# Antibody Fv design against a Curvibacter DUF1488 domain-containing protein

The binder covers a mostly helical surface of a DUF1488 domain-containing protein from Curvibacter, along with the loop leading into the helix and a short stretch of strand. The patch mixes exposed hydrophobic side chains with charged and polar ones.

Target sequence: MTADFSFEDGGYLIEVYASEVQPGQWKVRSVFQRLSDLDDEHDTAAVIRHESDVIFESMPHAMLAGREQAKQLVRSGSVGL

Starting antibody Fv: VH: DVQLQESGPSLVKPSQTLSLTCSVTGDSVSNDFWSWIRKFPGNRLEYMGFVFNERLISYNPSLKSRISITRDTSKNQYYLDLNSVTTEDTATYYCANFPLEYWGQGTLVTVSA VL: DIVLTQSPATLSVTPGNSVSLSCRASQSVSNYLHWYQQKSHESPRLLIKYVTTLNSGIPSRFSGSGSGTDFTLSINSVETEDFGMYFCQQSLSDGGTFGGGTKLEIK

The predicted pose of the binder on its target:
């Protein structure tokens, strides 16, 4: 089962995904696109993915952690775009 | 600036439901994870849970059978319902976002016959 | 459930000296560990998030360190405004456990 939500931060559109890798064990990943690239009809929008190795006990905590990690990556300039 | 304000009764009788409201200003309730925390006499803090939306809710396992946290985006509010209270639920109740950066002032709720 | 044990329960210090407050987790919480201050008659205040990240508006004399199960809040050159309760909290699991607190008081 996978759940997601999206938000904007620091010039990026960010989507957070959680997946249950075993019963009661969740992993989270984030997908980043620059907002400026979304309006460019002839440019393939660059997409980068970040995944945490941490295992969470519940989907809501995975999603919370994913959002916070994504915000930290933006603030530190570590997104990679 | 984000501001949070708790409201609700200060006195609740045992076996009843404790219902509190957190009013949020300066941000949309749809934009964050919103928490309830309580502080017991003796300075012990307990994290009760959070809501982001109807699919993203977390409850303290010790409260899971009695607690409900919900939101109303049209009123920009979120709520705590704690069923079947006892005198041990007497505490100061706080609303906050996550990771608990913005806090309400807290509201003391006394459970007494 | 994850238990956070804070020590010491009370720490007496003369203003100007430096102190360290300990938080120990019963199992790894990775870097999902946060520190709060609560003064009398006030709501708690977030000091440090994710072990080391100083929250906006918090003086640089506060710092955090540690990983996994052992965490430390350090206050360099304690000021009179720093006296009060300090709590650690983990956000890895449901229930977001708080430690029992350390009271920082004037010696």
């Amino acid at each position: 089962m996978t759940a997601d939500f999206s938000f904007e931060d620091g010039g990026y559109l960010i989507e957070v995904y959680a997946s249950e890798v075993q019963p009661g064990q969740w992993k989270v990943r984030s997908v980043f696109q620059r907002l400026s690239d979304l309006d460019d009809e002839h440019d393939t929008a660059a997409v980068i993915r970040h995944e945490s190795d941490v295992i969470f006990e519940s989907m809501p905590h995975a999603m919370l952690a994913g959002r916070e990690q994504a915000k930290q990556l933006v603030r530190s300039g570590s997104v990679g775009l | 600036d984000v501001q949070l304000q708790e409201s609700g009764p200060s006195l609740v009788k045992p076996s009843q439901t404790l219902s509190l409201t957190c009013s949020v200003t300066g941000d949309s309730v749809s934009n964050d994870f919103w928490s309830w925390i309580r502080k017991f006499p003796g300075n012990r803090l307990e994290y009760m849970g959070f809501v982001f939306n109807e699919r993203l809710i977390s409850y303290n396992p010790s409260l899971k059978s009695r607690i409900s946290i919900t939101r109303d985006t049209s009123k920009n509010q979120y709520y705590l319902d704690l069923n079947s209270v006892t005198t041990e639920d007497t505490a100061t109740y706080y609303c906050a976002n996550f990771p608990l950066e913005y806090w309400g002032q807290g509201t003391l709720v006394t459970v007494s016959a | 459930d994850i238990v956070l044990t804070q020590s010491p329960a009370t720490l007496s210090v003369t203003p100007g000296n430096s102190v360290s407050l300990s938080c120990r987790a019963s199992q790894s919480v990775s870097n999902y560990l946060h520190w709060y201050q609560q003064k009398s008659h006030e709501s708690p205040r977030l000091l440090i998030k994710y072990v080391t990240t100083l929250n906006s508006g918090i003086p640089s004399r506060f710092s955090g360190s540690g990983s996994g199960t052992d965490f430390t809040l350090s206050i360099n050159s304690v000021e009179t405004e720093d006296f009060g309760m300090y709590f650690c909290q983990q956000s890895l699991s449901d229930g977001g456990t708080f430690g029992g607190g350390t009271k920082l008081e004037i010696k």

All structures and outcomes here are computed, and none has been tested by experiment. Numbering runs sequentially along each chain rather than by an antibody scheme. Binder residues are marked heavy or light; all others belong to the target.

In the starting model, heavy F33, F50, F52, L56 and F98 cover a largely hydrophobic area made of target F5, M59, P60, M63 and L64. Heavy D32 forms a salt bridge with R67. Light Y32 and L92 rest against F56, while CDR-L3 hydrogen-bonds to H61. Each round is compared with the working design, the best one so far.

Round 1. Light S91→N with light L92→S is likely a setback. Light S91 had a backbone hydrogen bond to H61, and light L92 lay against F56; their replacements only graze the target. Neighboring light S93 and D94 lose hydrogen bonds too. Trading leucine for a small polar residue may loosen the whole loop, although the two mutations cannot be judged separately. The starting design stays.

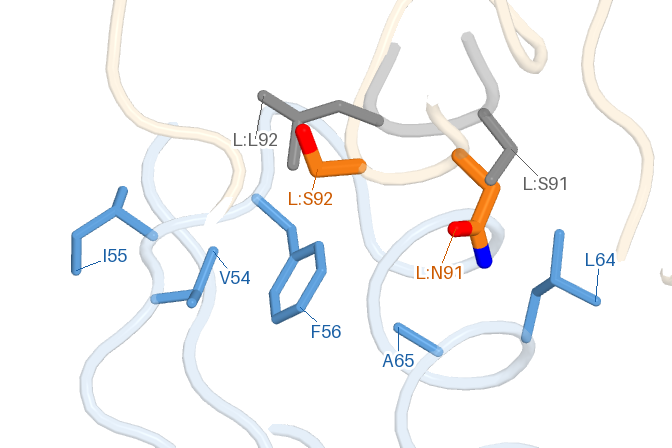
Light L92→S and S91→N, with old side chains gray, new ones orange, and target residues, including V54, F56 and L64, blue. Each close-up shows one of several predicted models, with close polar atoms joined by dashes; the text counts only contacts that most of the models share.

Round 2. Heavy L56→I may make the binder more potent than the working design, as modelled. This CDR-H2 side chain keeps M59 and M63 and exchanges F5 for P60. Isoleucine branches closer to the backbone, which perhaps fits the start of the helix better. The mutation is carried forward.

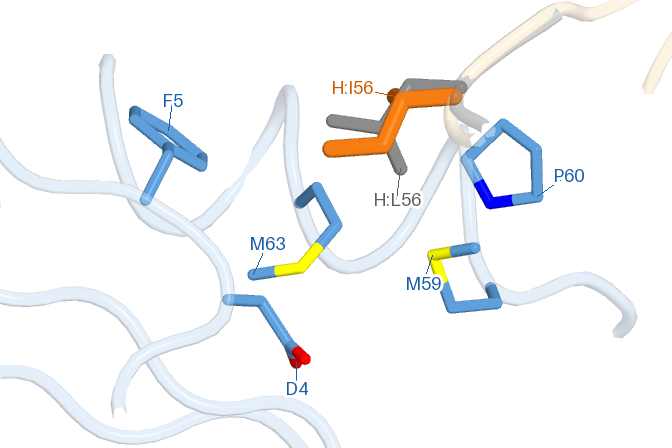
Heavy L56→I beside target F5, M59, P60 and M63.

Round 3. Predicted binding after heavy E101→D is on par with that of the working design. Neither acid makes a lasting target contact from this CDR-H3 position, so shortening the side chain presumably matters little. Glutamate stays.

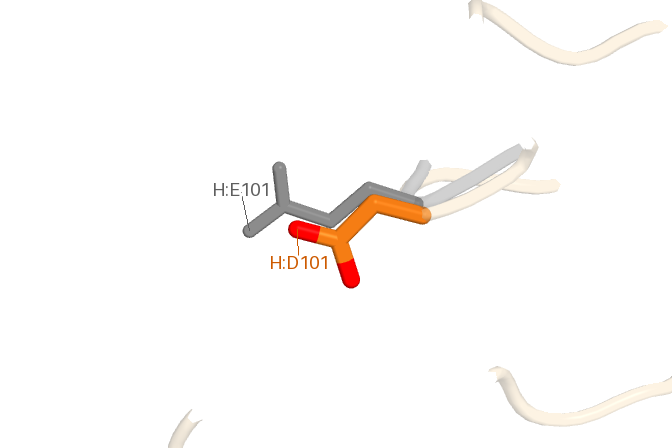
Heavy E101→D, with no target residue near enough to draw.

Round 4. Heavy F50→Q with light Y50→L is likely a large setback. The heavy-chain ring spanned P60, H61 and L64, whereas glutamine reaches only P60. The light-chain leucine keeps tyrosine's contact with E68 and adds Q72. Elsewhere, heavy R55 and light D94 lose hydrogen bonds, and neither extra packing on P60 nor a salt bridge from light K49 to E68 compensates. Lost aromatic cover on the helix is a plausible cause, but it is not isolated. Both mutations are dropped.

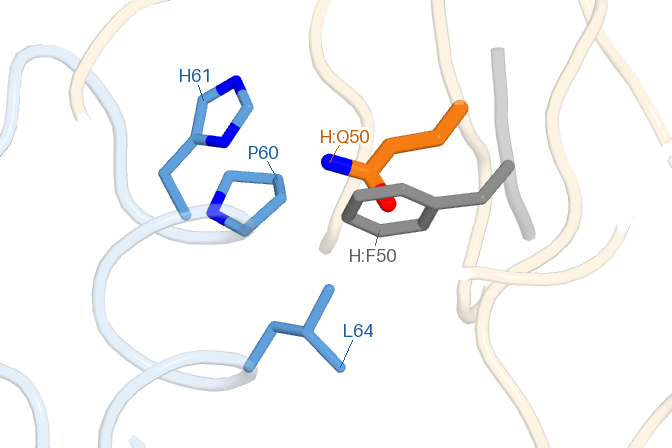
Heavy F50→Q beside target P60, H61 and L64.

Round 5. Light D94→K is predicted to leave the binder about as potent as the working design. Aspartate hydrogen-bonded to target S58 and H61; lysine lies against E57 instead, and heavy F50 and light S93 also lose contacts with H61. A positive charge near E57 might offset these losses, or the hydrogen bonds may be worth little. Aspartate stays.

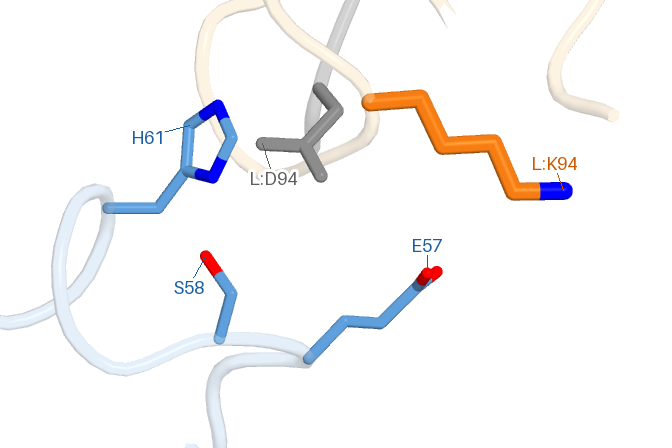
Light D94→K beside target E57, S58 and H61.

Round 6. Predicted binding after heavy F33→I is far worse than that of the working design. Phenylalanine in CDR-H1 bridged F5 on the strand and M63, L64 and R67 on the helix. Isoleucine retains only L64 and R67, suggesting that a short, branched side chain cannot fill the same space. Heavy F98 picks up E68, without rescuing the design. The mutation is dropped.

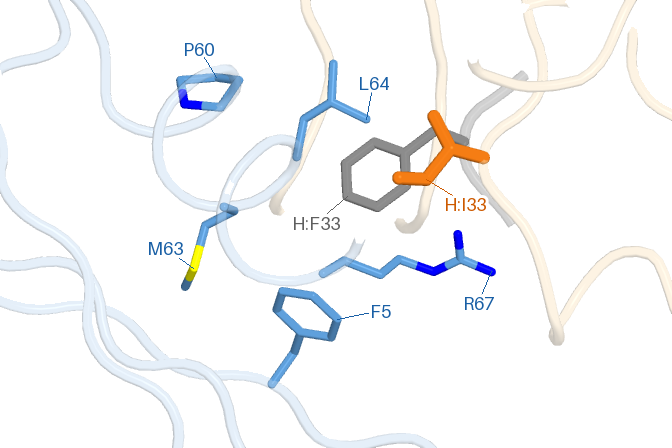
Heavy F33→I among target F5, M63, L64 and R67.

Round 7. Heavy R55→Y with light Y32→D is likely a setback. Arginine held D4 through a salt bridge and a hydrogen bond to its backbone; tyrosine merely brushes M59. On the light chain, aspartate scarcely reaches V54, F56 and A65, a nonpolar patch that the ring had covered. Either loss could be responsible, and a new hydrogen bond from light Q27 to E57 does not make up the difference. Neither mutation is kept.

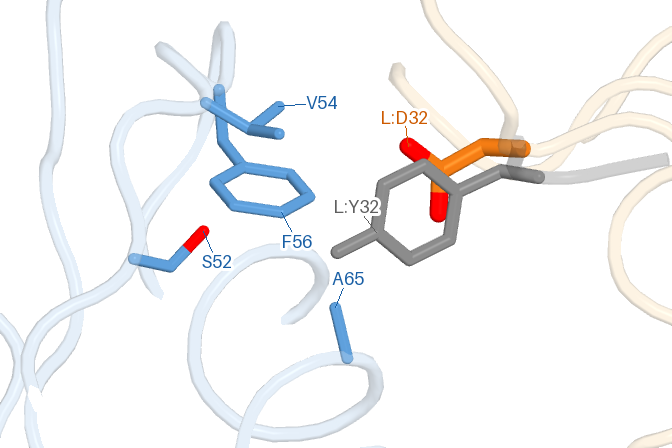
Light Y32→D beside target V54, F56 and A65.

Round 8. Light G96→F is expected to render the binder more potent than the working design. Glycine made no stable contact, while the new CDR-L3 ring sits against H61 and L64, probably filling unused space over the helix. Nearby contacts shift: light S93 and D94 gain hydrogen bonds to E57 and lose ones to target H61 and S58, respectively. The predicted gain comes despite light S30 leaving V54 and light D94 nearing the like charge of E57. The mutation is carried forward.

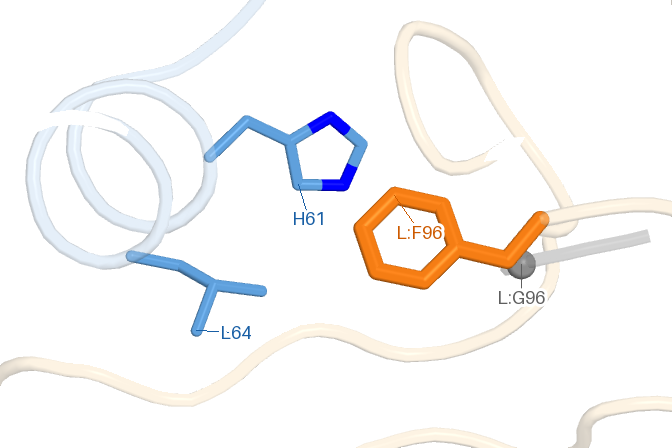
Light G96→F beside target H61 and L64.

Round 9. Modelled binding after heavy E101→D, now on the updated background, matches that of the working design. Again, neither side chain engages the target steadily. Glutamate stays.

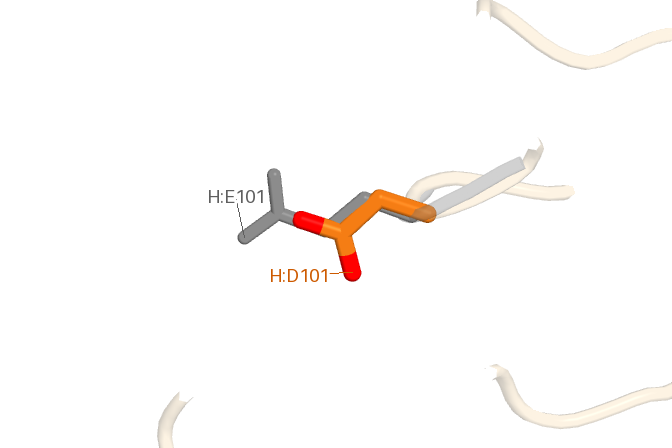
Heavy E101→D, with no target residue within drawing range.

Round 10. Heavy F33→M is likely a setback. Methionine keeps F5, L64 and R67 but misses M63. Heavy F50 leaves H61, and a backbone hydrogen bond to R67 passes from heavy F98 to heavy N31. Reaching F5 is apparently not enough, and the rigid, flat ring may be what matters. Phenylalanine stays.

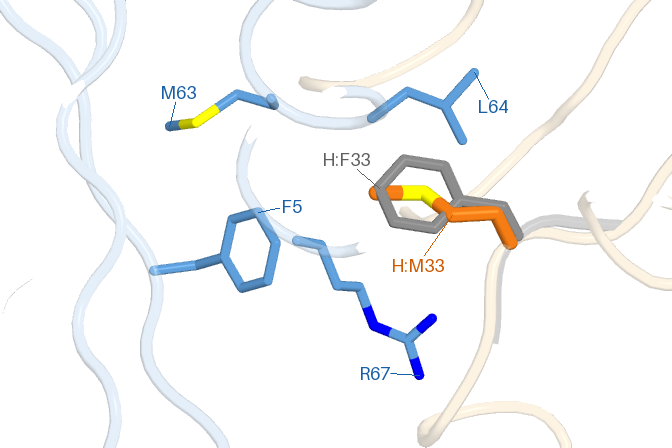
Heavy F33→M among target F5, M63, L64 and R67.

Round 11. Light T53→Q may leave predicted binding potency about where it is. Threonine in CDR-L2 hydrogen-bonded to Q72, while the longer glutamine only skims Q72 and R75. That bond seems to contribute little, perhaps because water can replace it. Threonine stays.

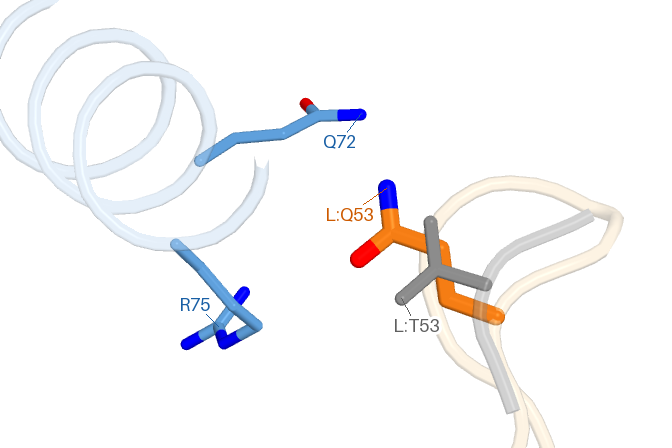
Light T53→Q beside target Q72 and R75.

Round 12. Predicted binding after heavy F33→I, this time with light F96 present, is worse than that of the working design. Isoleucine again holds L64 and R67 while losing F5 and M63, and the surrounding contacts shift much as they did with methionine. This supports a preference for the ring, and the mutation is dropped.

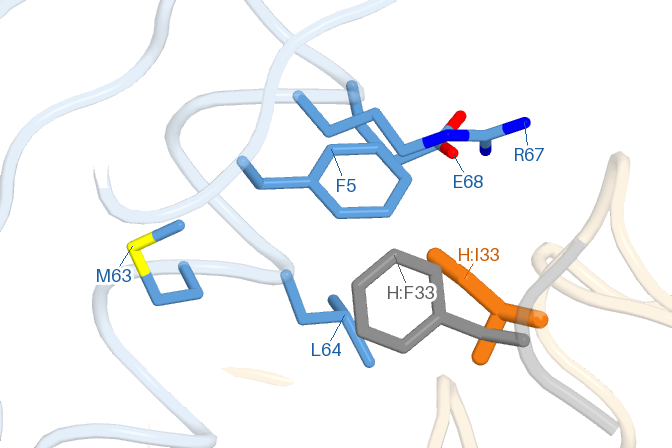
Heavy F33→I among target F5, M63, L64, R67 and E68.

Round 13. Light F96→Y is likely a wash. Tyrosine keeps H61 but not L64. Heavy F33 loses M63, while light K49 no longer sits near the like charge of R75. An aromatic ring against H61 may be the useful feature, with or without a hydroxyl. Phenylalanine stays.

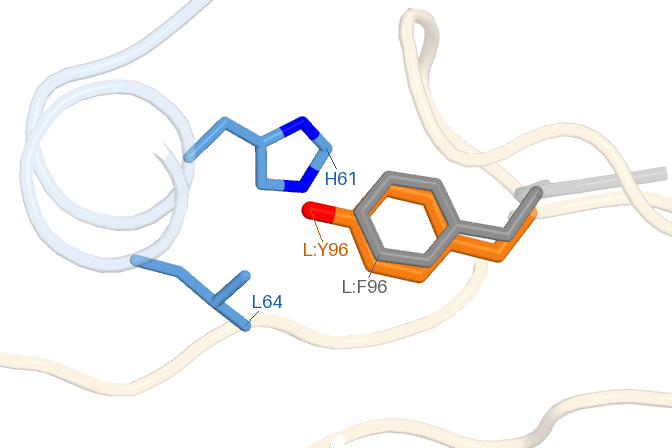
Light F96→Y beside target H61 and L64.

Round 14. Heavy S58→L with heavy F98→L is predicted to make the binder more potent than the working design. At heavy 58, a hydrogen bond to H61 gives way to nonpolar contact with it. At heavy 98, leucine preserves both the contact with L64 and the backbone hydrogen bond to R67. Light S91 and D94 regain hydrogen bonds to H61, and light D94 to target S58, while heavy F33 loses M63, heavy F50 loses H61 and light Y32 loses A65. A better fit around H61 could explain the gain, but neither mutation can be credited alone. Both are carried forward.

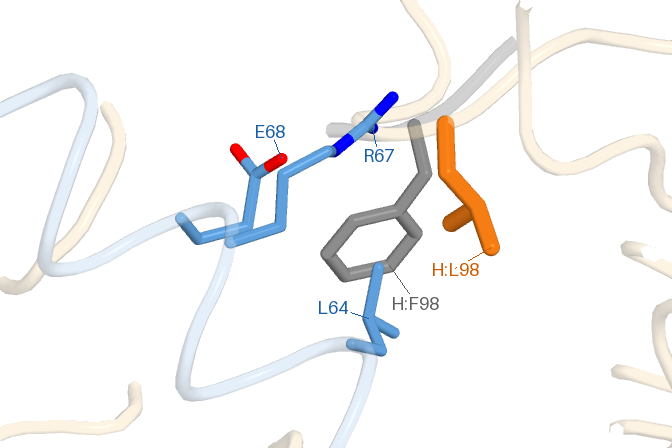
Heavy F98→L beside target L64, R67 and E68.

Round 15. Computed binding after heavy F52→L is level with that of the working design. Leucine touches F5 as the ring did, so a hydrophobic side chain seems sufficient here. Light K49 loses its proximity to R75, with no evident benefit. Phenylalanine stays.

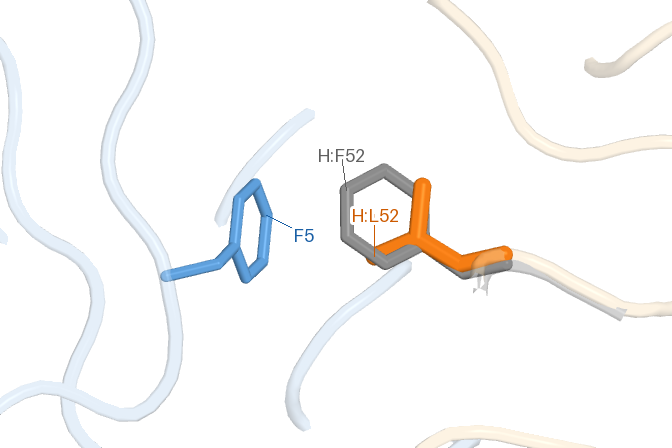
Heavy F52→L beside target F5.

The best design is the one from round 14, carrying heavy L56→I, S58→L and F98→L together with light G96→F. It is predicted to bind far better than the start, and its interface is modelled with confidence.

Final design: VH: DVQLQESGPSLVKPSQTLSLTCSVTGDSVSNDFWSWIRKFPGNRLEYMGFVFNERIILYNPSLKSRISITRDTSKNQYYLDLNSVTTEDTATYYCANLPLEYWGQGTLVTVSA VL: DIVLTQSPATLSVTPGNSVSLSCRASQSVSNYLHWYQQKSHESPRLLIKYVTTLNSGIPSRFSGSGSGTDFTLSINSVETEDFGMYFCQQSLSDGFTFGGGTKLEIK

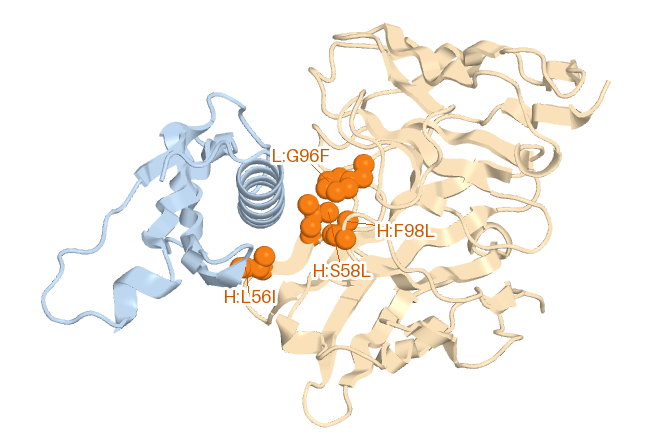
The whole final complex, with the target pale blue, the binder pale orange, and side chains that differ from the start as orange spheres.

The predictions favor hydrophobic cover over the target helix, especially around P60, H61 and L64. They favor phenylalanine at heavy 33, between F5 and the helix; an aromatic ring at light 96, against H61; and isoleucine over leucine at heavy 56. Leucines at heavy 58 and 98 help as a pair, while heavy 52 accepts phenylalanine or leucine. Around this core, the best model pairs heavy D32 with R67 and hydrogen-bonds CDR-L3 to target E57, S58 and H61, although heavy D32 is never varied and light 94 tolerates lysine. The changes tried at heavy 101 and light 53 make little difference.

The predictions disfavor isoleucine or methionine at heavy 33. With less certainty, because these mutations come in pairs, they also disfavor polar or charged replacements for heavy F50, light Y32 and light L92, which cover nonpolar surface, and the loss of heavy R55 beside target D4.